The starting design is a nanobody that sits against a mostly helical face of a bacterial RNase III domain-containing protein.

Target: MTKIQTNELPIRSYAYIGDAVYEVFVREKTIFLVTKPDKLHNITSSVVKAEFHTELLEKIQDFLNEEEKEIVRRARNLSVTTARRTNQTLHRLSTAFEALIGYLYLNDKNRLKALFEFIEPLIDEKII

Starting nanobody: EVQLVESGGGLVQAGGSLRLSCVASGITFGDSANAWYRQPPGNERDWVATIYGESTSSADSVKGRFTVSRDNAKNTLYLQMNSLEPEDTATYYCWDSPTKIWGQGTLVTVSS

This is the structural model for those sequences.
């Protein structure tokens, strides 16, 4: 059985795992909040939704190196569904953010840690 | 003991400039993230700007007017605030990512 190298995975595979990695990062912050269960869900949802992924991606552009920019470019070039044009753009940008995280999770965990440090203040603004 | 101490706040007229400083003791600023937040009177705390290494990002409301920088030789984080508006009136807080600590804040009041 041939094993695919982690730097050779499809973009959708990176987005698939990146979605989970980002959610864990968020939940590691929100589990310490003393609040009602439904409010905790709302806070977590506000920082994992696609609109917020897009905001984060915009804010990190100057932080990204060329390799990371390439991952983002590839994700933005994926085929779109038949959804509305604005939803298609949001979906692609959210996928690109998730793919960046998944790529770094599999290939450069130290760089992922740096990215999470860079975005943490924006996330904290929403949850603190 | 680890402390972040902000300074440079005060009363300034609209259109003016201020430079805030945040001096760290008990830790040394490195290439990790540091940030400025502000809390306007009677409102929630807002993110202002972040620096990691030499990379920076800022909130849309201050982009082009505020610049975050860091001088590791002086162990100091800066916020240069230009073209100040009354809406910039707030207590400004320094934050350090590795330690998760905050400063006590410095008050900036912008009069019309």
């Amino acid at each position: 059985m041939t094993k695919i190298q982690t730097n050779e995975l499809p973009i959708r595979s990176y987005a698939y795992i990146g979605d989970a990695v980002y959610e864990v990062f968020v939940r590691e912050k929100t589990i310490f909040l003393v609040t009602k269960p439904d409010k905790l869900h709302n806070i977590t949802s506000s920082v994992v939704k696609a609109e917020f992924h897009t905001e984060l991606l915009e804010k990190i552009q100057d932080f990204l190196n060329e390799e990371e920019k390439e991952i983002v470019r590839r994700a933005r070039n994926l085929s779109v569904t038949t959804a509305r044009r604005t939803n298609q753009t949001l979906h692609r940008l959210s996928t690109a953010f998730e793919a960046l995280i998944g790529y770094l999770y599999l290939n450069d965990k130290n760089r992922l840690k740096a990215l999470f440090e860079f975005i943490e203040p924006l996330i904290d603004e929403k949850i603190i | 003991e680890v402390q972040l101490v902000e300074s440079g706040g005060g009363l300034v007229q609209a259109g003016g400039s201020l430079r805030l400083s945040c001096v760290a003791s008990g830790i040394t600023f490195g290439d990790s993230a540091n940030a400025w937040y502000r809390q306007p009177p009677g409102n929630e705390r807002d993110w202002v700007a972040t620096i990691y290494g030499e990379s920076t990002s800022s909130a849309d409301s201050v982009k082009g007017r505020f610049t975050v920088s860091r001088d590791n030789a002086k162990n100091t984080l800066y916020l240069q605030m230009n073209s100040l508006e009354p809406e910039d009136t707030a207590t400004y807080y320094c934050w350090d990512s590795p330690t998760k600590i905050w400063g006590q804040g410095t008050l900036v009041t912008v009069s019309s």

Numbering is sequential along each chain and follows no antibody scheme. All structures and binding effects here come from computation rather than measurement.

The binder's framework residues A35, Y37 and W47 gather around target P121, as does W95 of CDR3. In CDR2, T50, Y52 and S57 cover target F118, and Y52 also reaches target F63. Charged target residues, including K59, D62, E117, E120 and E125, border this nonpolar patch. Each mutant is compared with the parent sequence, meaning the best design so far.

## S97A

Binder S97, in CDR3, only grazes target E117 and E120. With alanine there, the modelled interaction gets much weaker. No reliable pose emerges, which suggests that the hydroxyl matters more than its slight contacts imply.

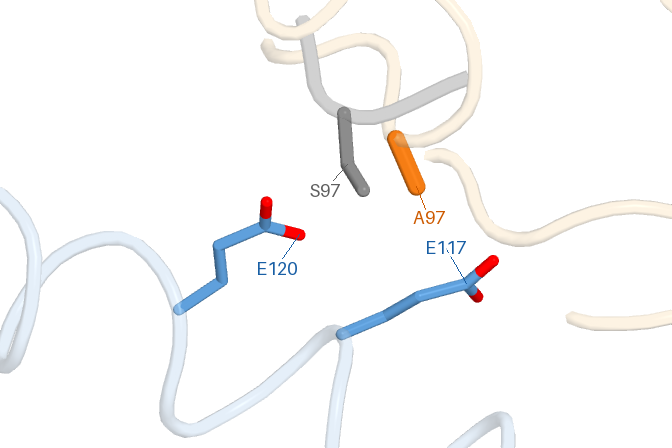
S97A near target E117 and E120, with the old side chain gray, the new one orange and target residues blue. In every panel, a dashed line is a polar contact in that particular model; the description keeps to bonds found in a majority of the models.

## A33V

In CDR1, binder A33 rests against target E117. The valine mutant is far inferior by the score and cannot be placed with confidence. A branched side chain may be hard to accommodate in this parent.

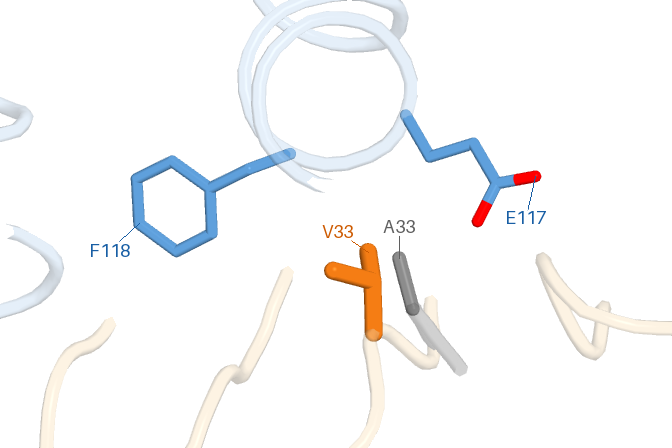
A33V beside target E117 and F118.

## P98N

The binder's P98, in CDR3, has no lasting contact with the target. Asparagine makes the modelled interaction much stronger, and this mutant becomes the parent sequence. N98 itself only brushes target E117, but neighbouring S97 now lies against that glutamate and hydrogen-bonds to it, while binder Y52 loses its contact with E117. Removing proline's rigid ring probably lets the loop bring S97 into position.

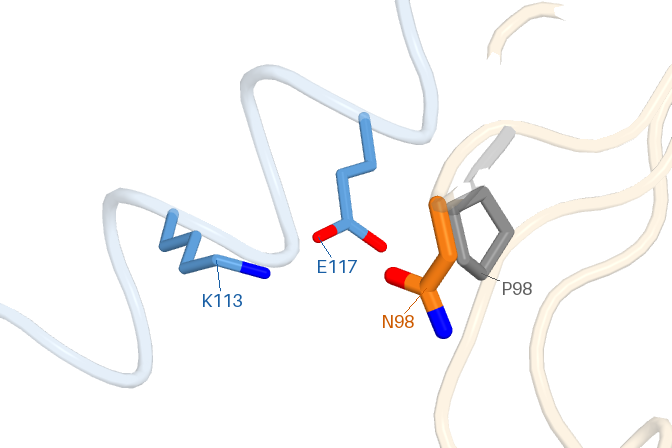
P98N with target K113 and E117.

## A33V with N98 present

Valine again replaces binder A33, which still touches target E117. This time the modelled interaction is essentially unchanged, and the parent keeps alanine. V33 contacts both E117 and F118 of the target. The effect of a change evidently depends on its background: perhaps the altered CDR3 steadies the interface enough to tolerate valine.

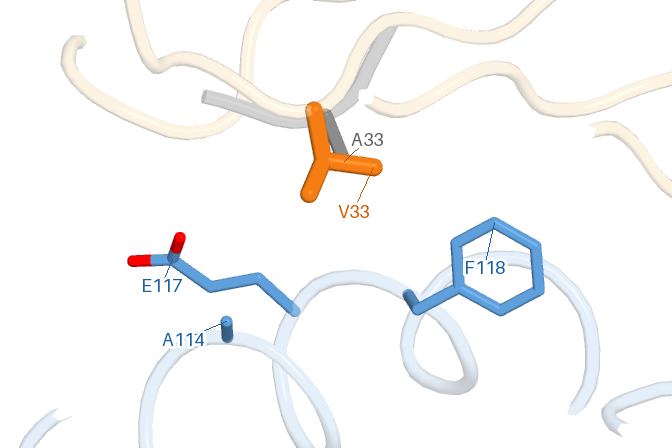
A33V among target A114, E117 and F118.

## A33I

Isoleucine, one carbon larger than valine, takes the place of binder A33 against target E117. By the score, the result is far inferior. No dependable pose is found, plausibly because the side chain outgrows the available space.

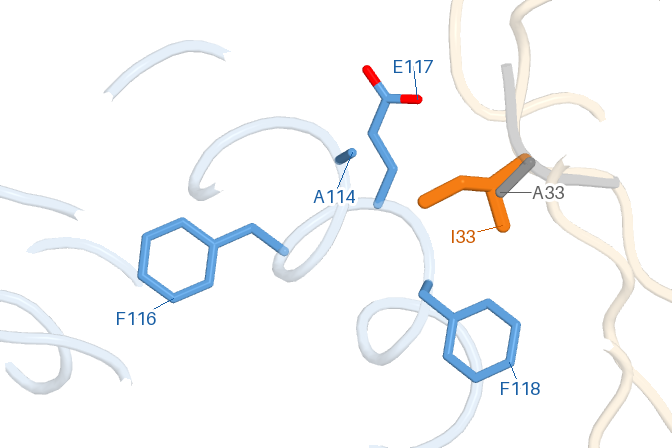
A33I overlaid on the parent's pose, near target A114, E117 and F118.

## G53Q

Binder G53 lies in CDR2 and makes no consistent target contact. The glutamine mutant is superior by the score, so Q53 joins N98 in the parent sequence. Q53 has no regular partner on the target either, so contacts do not explain the gain. Replacing a flexible glycine might steady the loop.

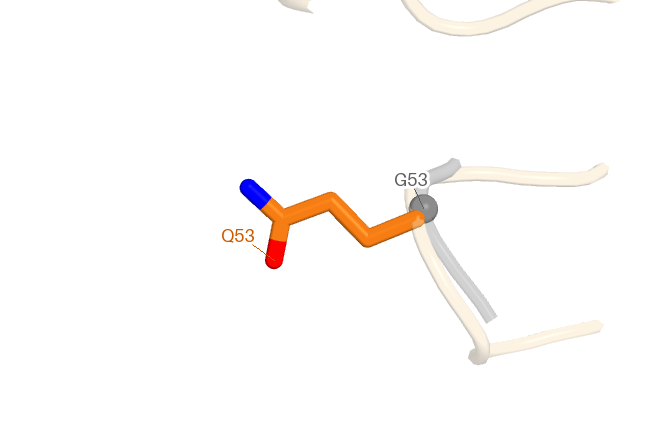
G53Q, with no target residue close enough to draw.

## T50D

T50, in the binder's CDR2, leans on the ring of target F118. The modelled interaction becomes far weaker with aspartate. The binder adopts a different pose, in which D50 forms a salt bridge with target R76 and touches and hydrogen-bonds to target T89. Burying a charge against F118 is probably costly, and attractive contacts elsewhere need not add up to a better interface.

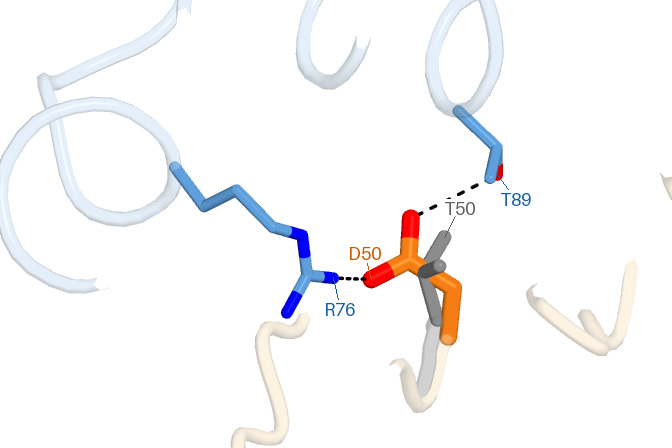
T50D with target R76 and T89, the parent overlaid on the mutant's pose.

## A33H

This change swaps the methyl group of binder A33, next to target E117, for a histidine side chain. The mutant proves far inferior by the score, with no convincing placement. Histidine can pair with glutamate, but its ring likely lacks room here.

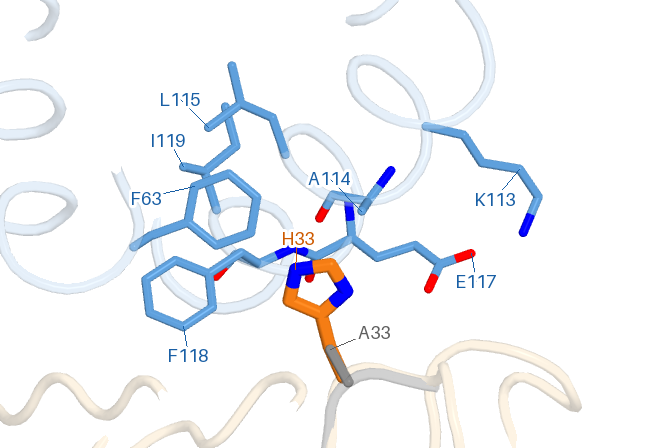
A33H overlaid on the parent's pose, with target residues including A114, E117 and F118.

## S58E

Binder S58, in CDR2, hydrogen-bonds through its backbone to target K59. Glutamate greatly weakens the modelled interaction and leaves the pose uncertain. Although K59 is positive, target E58 and binder D60 already put like charges close together in this region, and another acid may add repulsion.

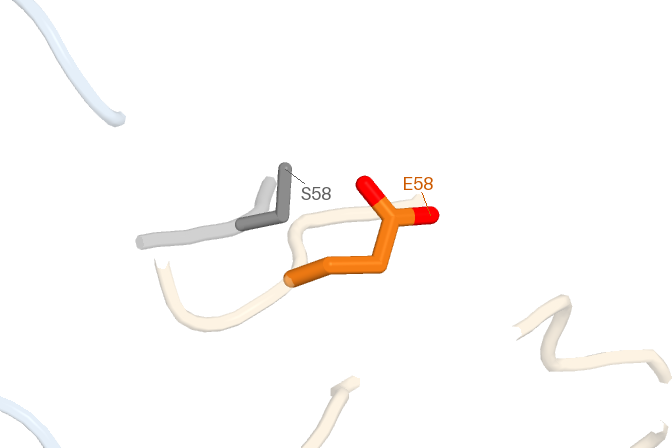
S58E, with no target residue within drawing range.

## S57W

The adjacent binder residue, S57, hydrogen-bonds to the backbone of target K59 and touches target F118. Tryptophan here is far inferior by the score. No trustworthy pose results, probably because the change removes the hydroxyl and forces a large ring into a tight spot.

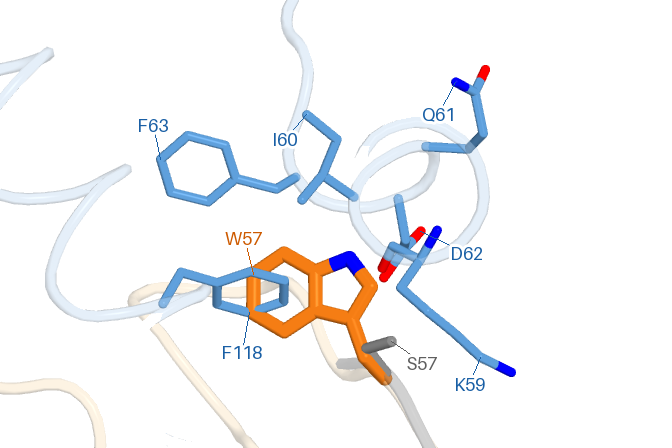
S57W overlaid on the parent's pose, near target K59, D62, F63 and F118.

## W95N

In CDR3, binder W95 lies across target E120 and P121. When it becomes asparagine, the modelled interaction gets much weaker and the binder finds no clear position. Aromatic rings stack well on proline, and a small amide presumably cannot supply that surface.

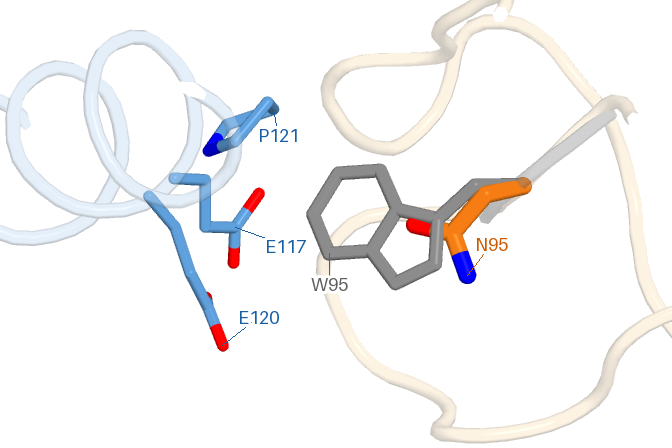
W95N overlaid on the parent's pose, with target E117, E120 and P121.

## N98Y

In the current parent, binder N98 lightly touches target K113 and E117. The tyrosine mutant comes out far inferior by the score, its pose unresolved. The earlier gain therefore seems to need more than the loss of proline, and a bulky ring may disturb the loop around S97.

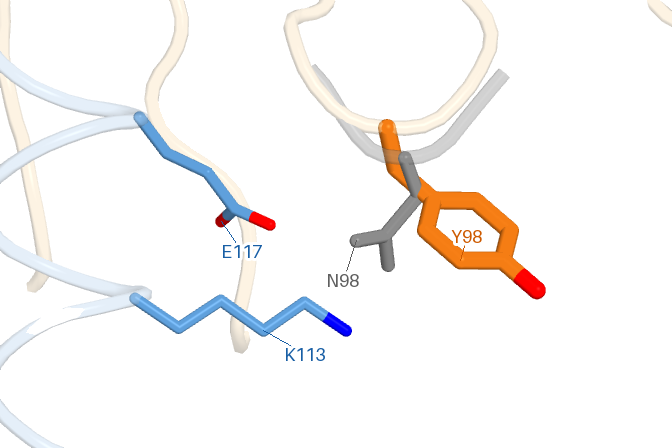
N98Y beside target K113 and E117.

## K100Y

K100 of the binder's CDR3 runs alongside target E120 and forms a salt bridge with it. A much weaker modelled interaction follows the change to tyrosine. There is no reliable pose, and loss of the charge pair is the likely cause.

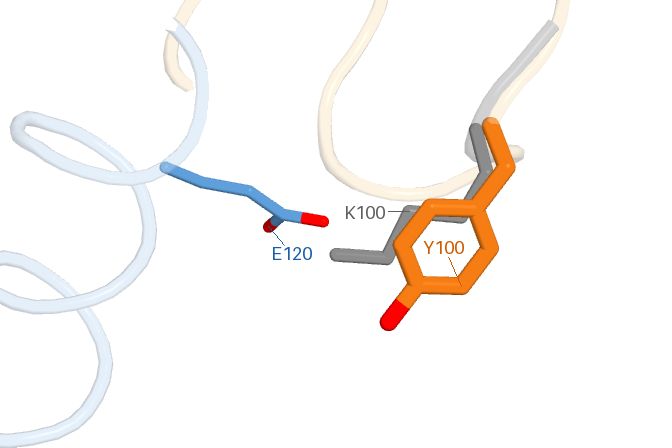
K100Y overlaid on the parent's pose, next to target E120.

## A33E

Glutamate now replaces binder A33 where it meets target E117. By the score this mutant is far inferior, and its placement is doubtful. Crowding and repulsion between the two acids could both contribute.

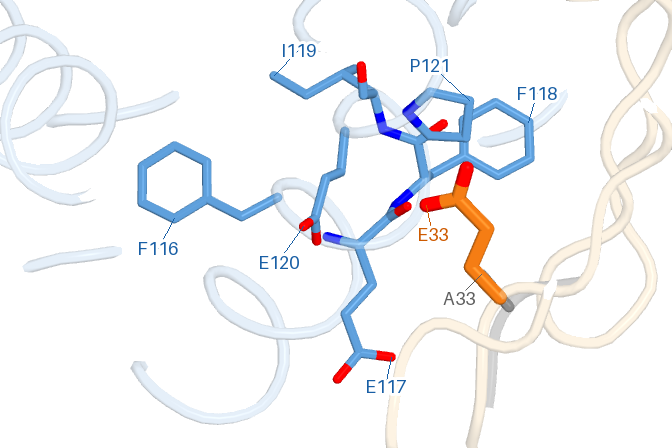
A33E overlaid on the parent's pose, with target residues including E117, F118 and E120.

## T50G

Glycine removes the side chain that binder T50 sets against target F118. The modelled interaction weakens sharply, with no well-defined pose. The change may leave a gap over the ring and loosen the binder's backbone.

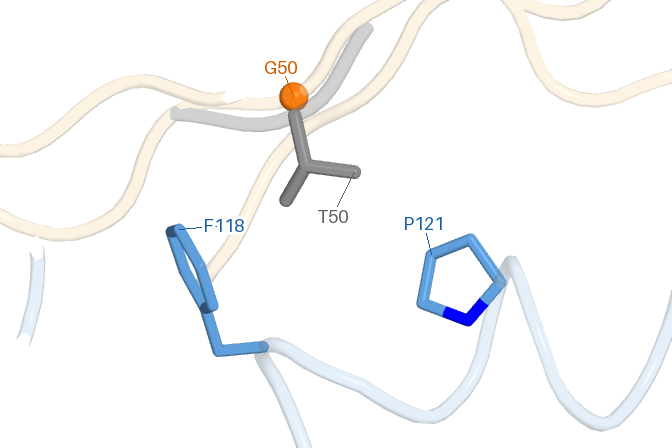
T50G overlaid on the parent's pose, near target F118 and P121.

## T50Y

Tyrosine puts an aromatic ring where binder T50 meets target F118. It is far inferior by the score and yields no credible pose. Since charged, minimal and bulky replacements all fare poorly, the site appears to suit a compact, neutral side chain.

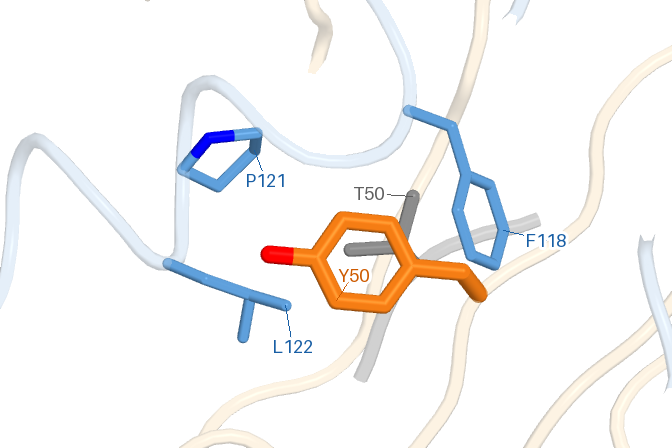
T50Y with target F118, P121 and L122.

## The final design and its interface

The best design is P98N+G53Q. Its modelled interaction is much stronger than that of the starting nanobody, and its interface is predicted with confidence.

Final nanobody: EVQLVESGGGLVQAGGSLRLSCVASGITFGDSANAWYRQPPGNERDWVATIYQESTSSADSVKGRFTVSRDNAKNTLYLQMNSLEPEDTATYYCWDSNTKIWGQGTLVTVSS

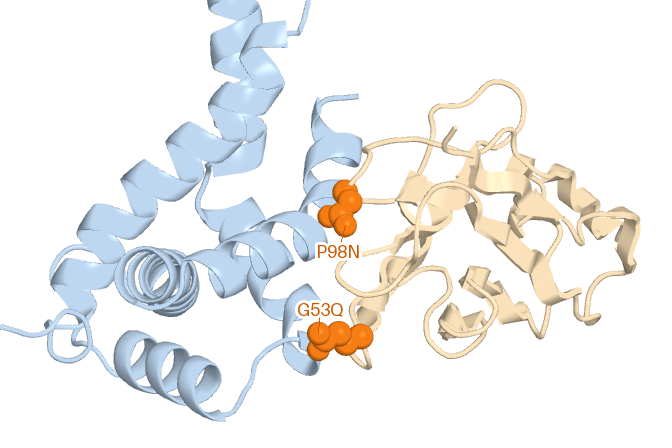
The final complex, with the target pale blue, the binder pale orange and the changed side chains, N98 and Q53, as orange spheres.

The predictions favor a binder that fits closely over the target's nonpolar patch. Small A35 and aromatic Y37, W47 and W95 surround target P121, while compact T50 and aromatic Y52 cover target F118. Of these, only T50 and W95 are tested by mutation, so the roles of the others rest on modelled contacts alone.

At the rim, the predictions favor small hydroxyl side chains at binder positions 57 and 97, for hydrogen bonds to the target's K59 backbone and to E117, and a positive residue at 100 opposite target E120. They also prefer asparagine at 98 and glutamine at 53, which may help by shaping the loops.

For a strong predicted interaction, keep binder position 33 small, with valine tolerated only alongside N98. Avoid acids at 33, 50 and 58, avoid large rings at 33, 50, 57, 98 and 100, and do not trim the side chains of T50, W95 or S97.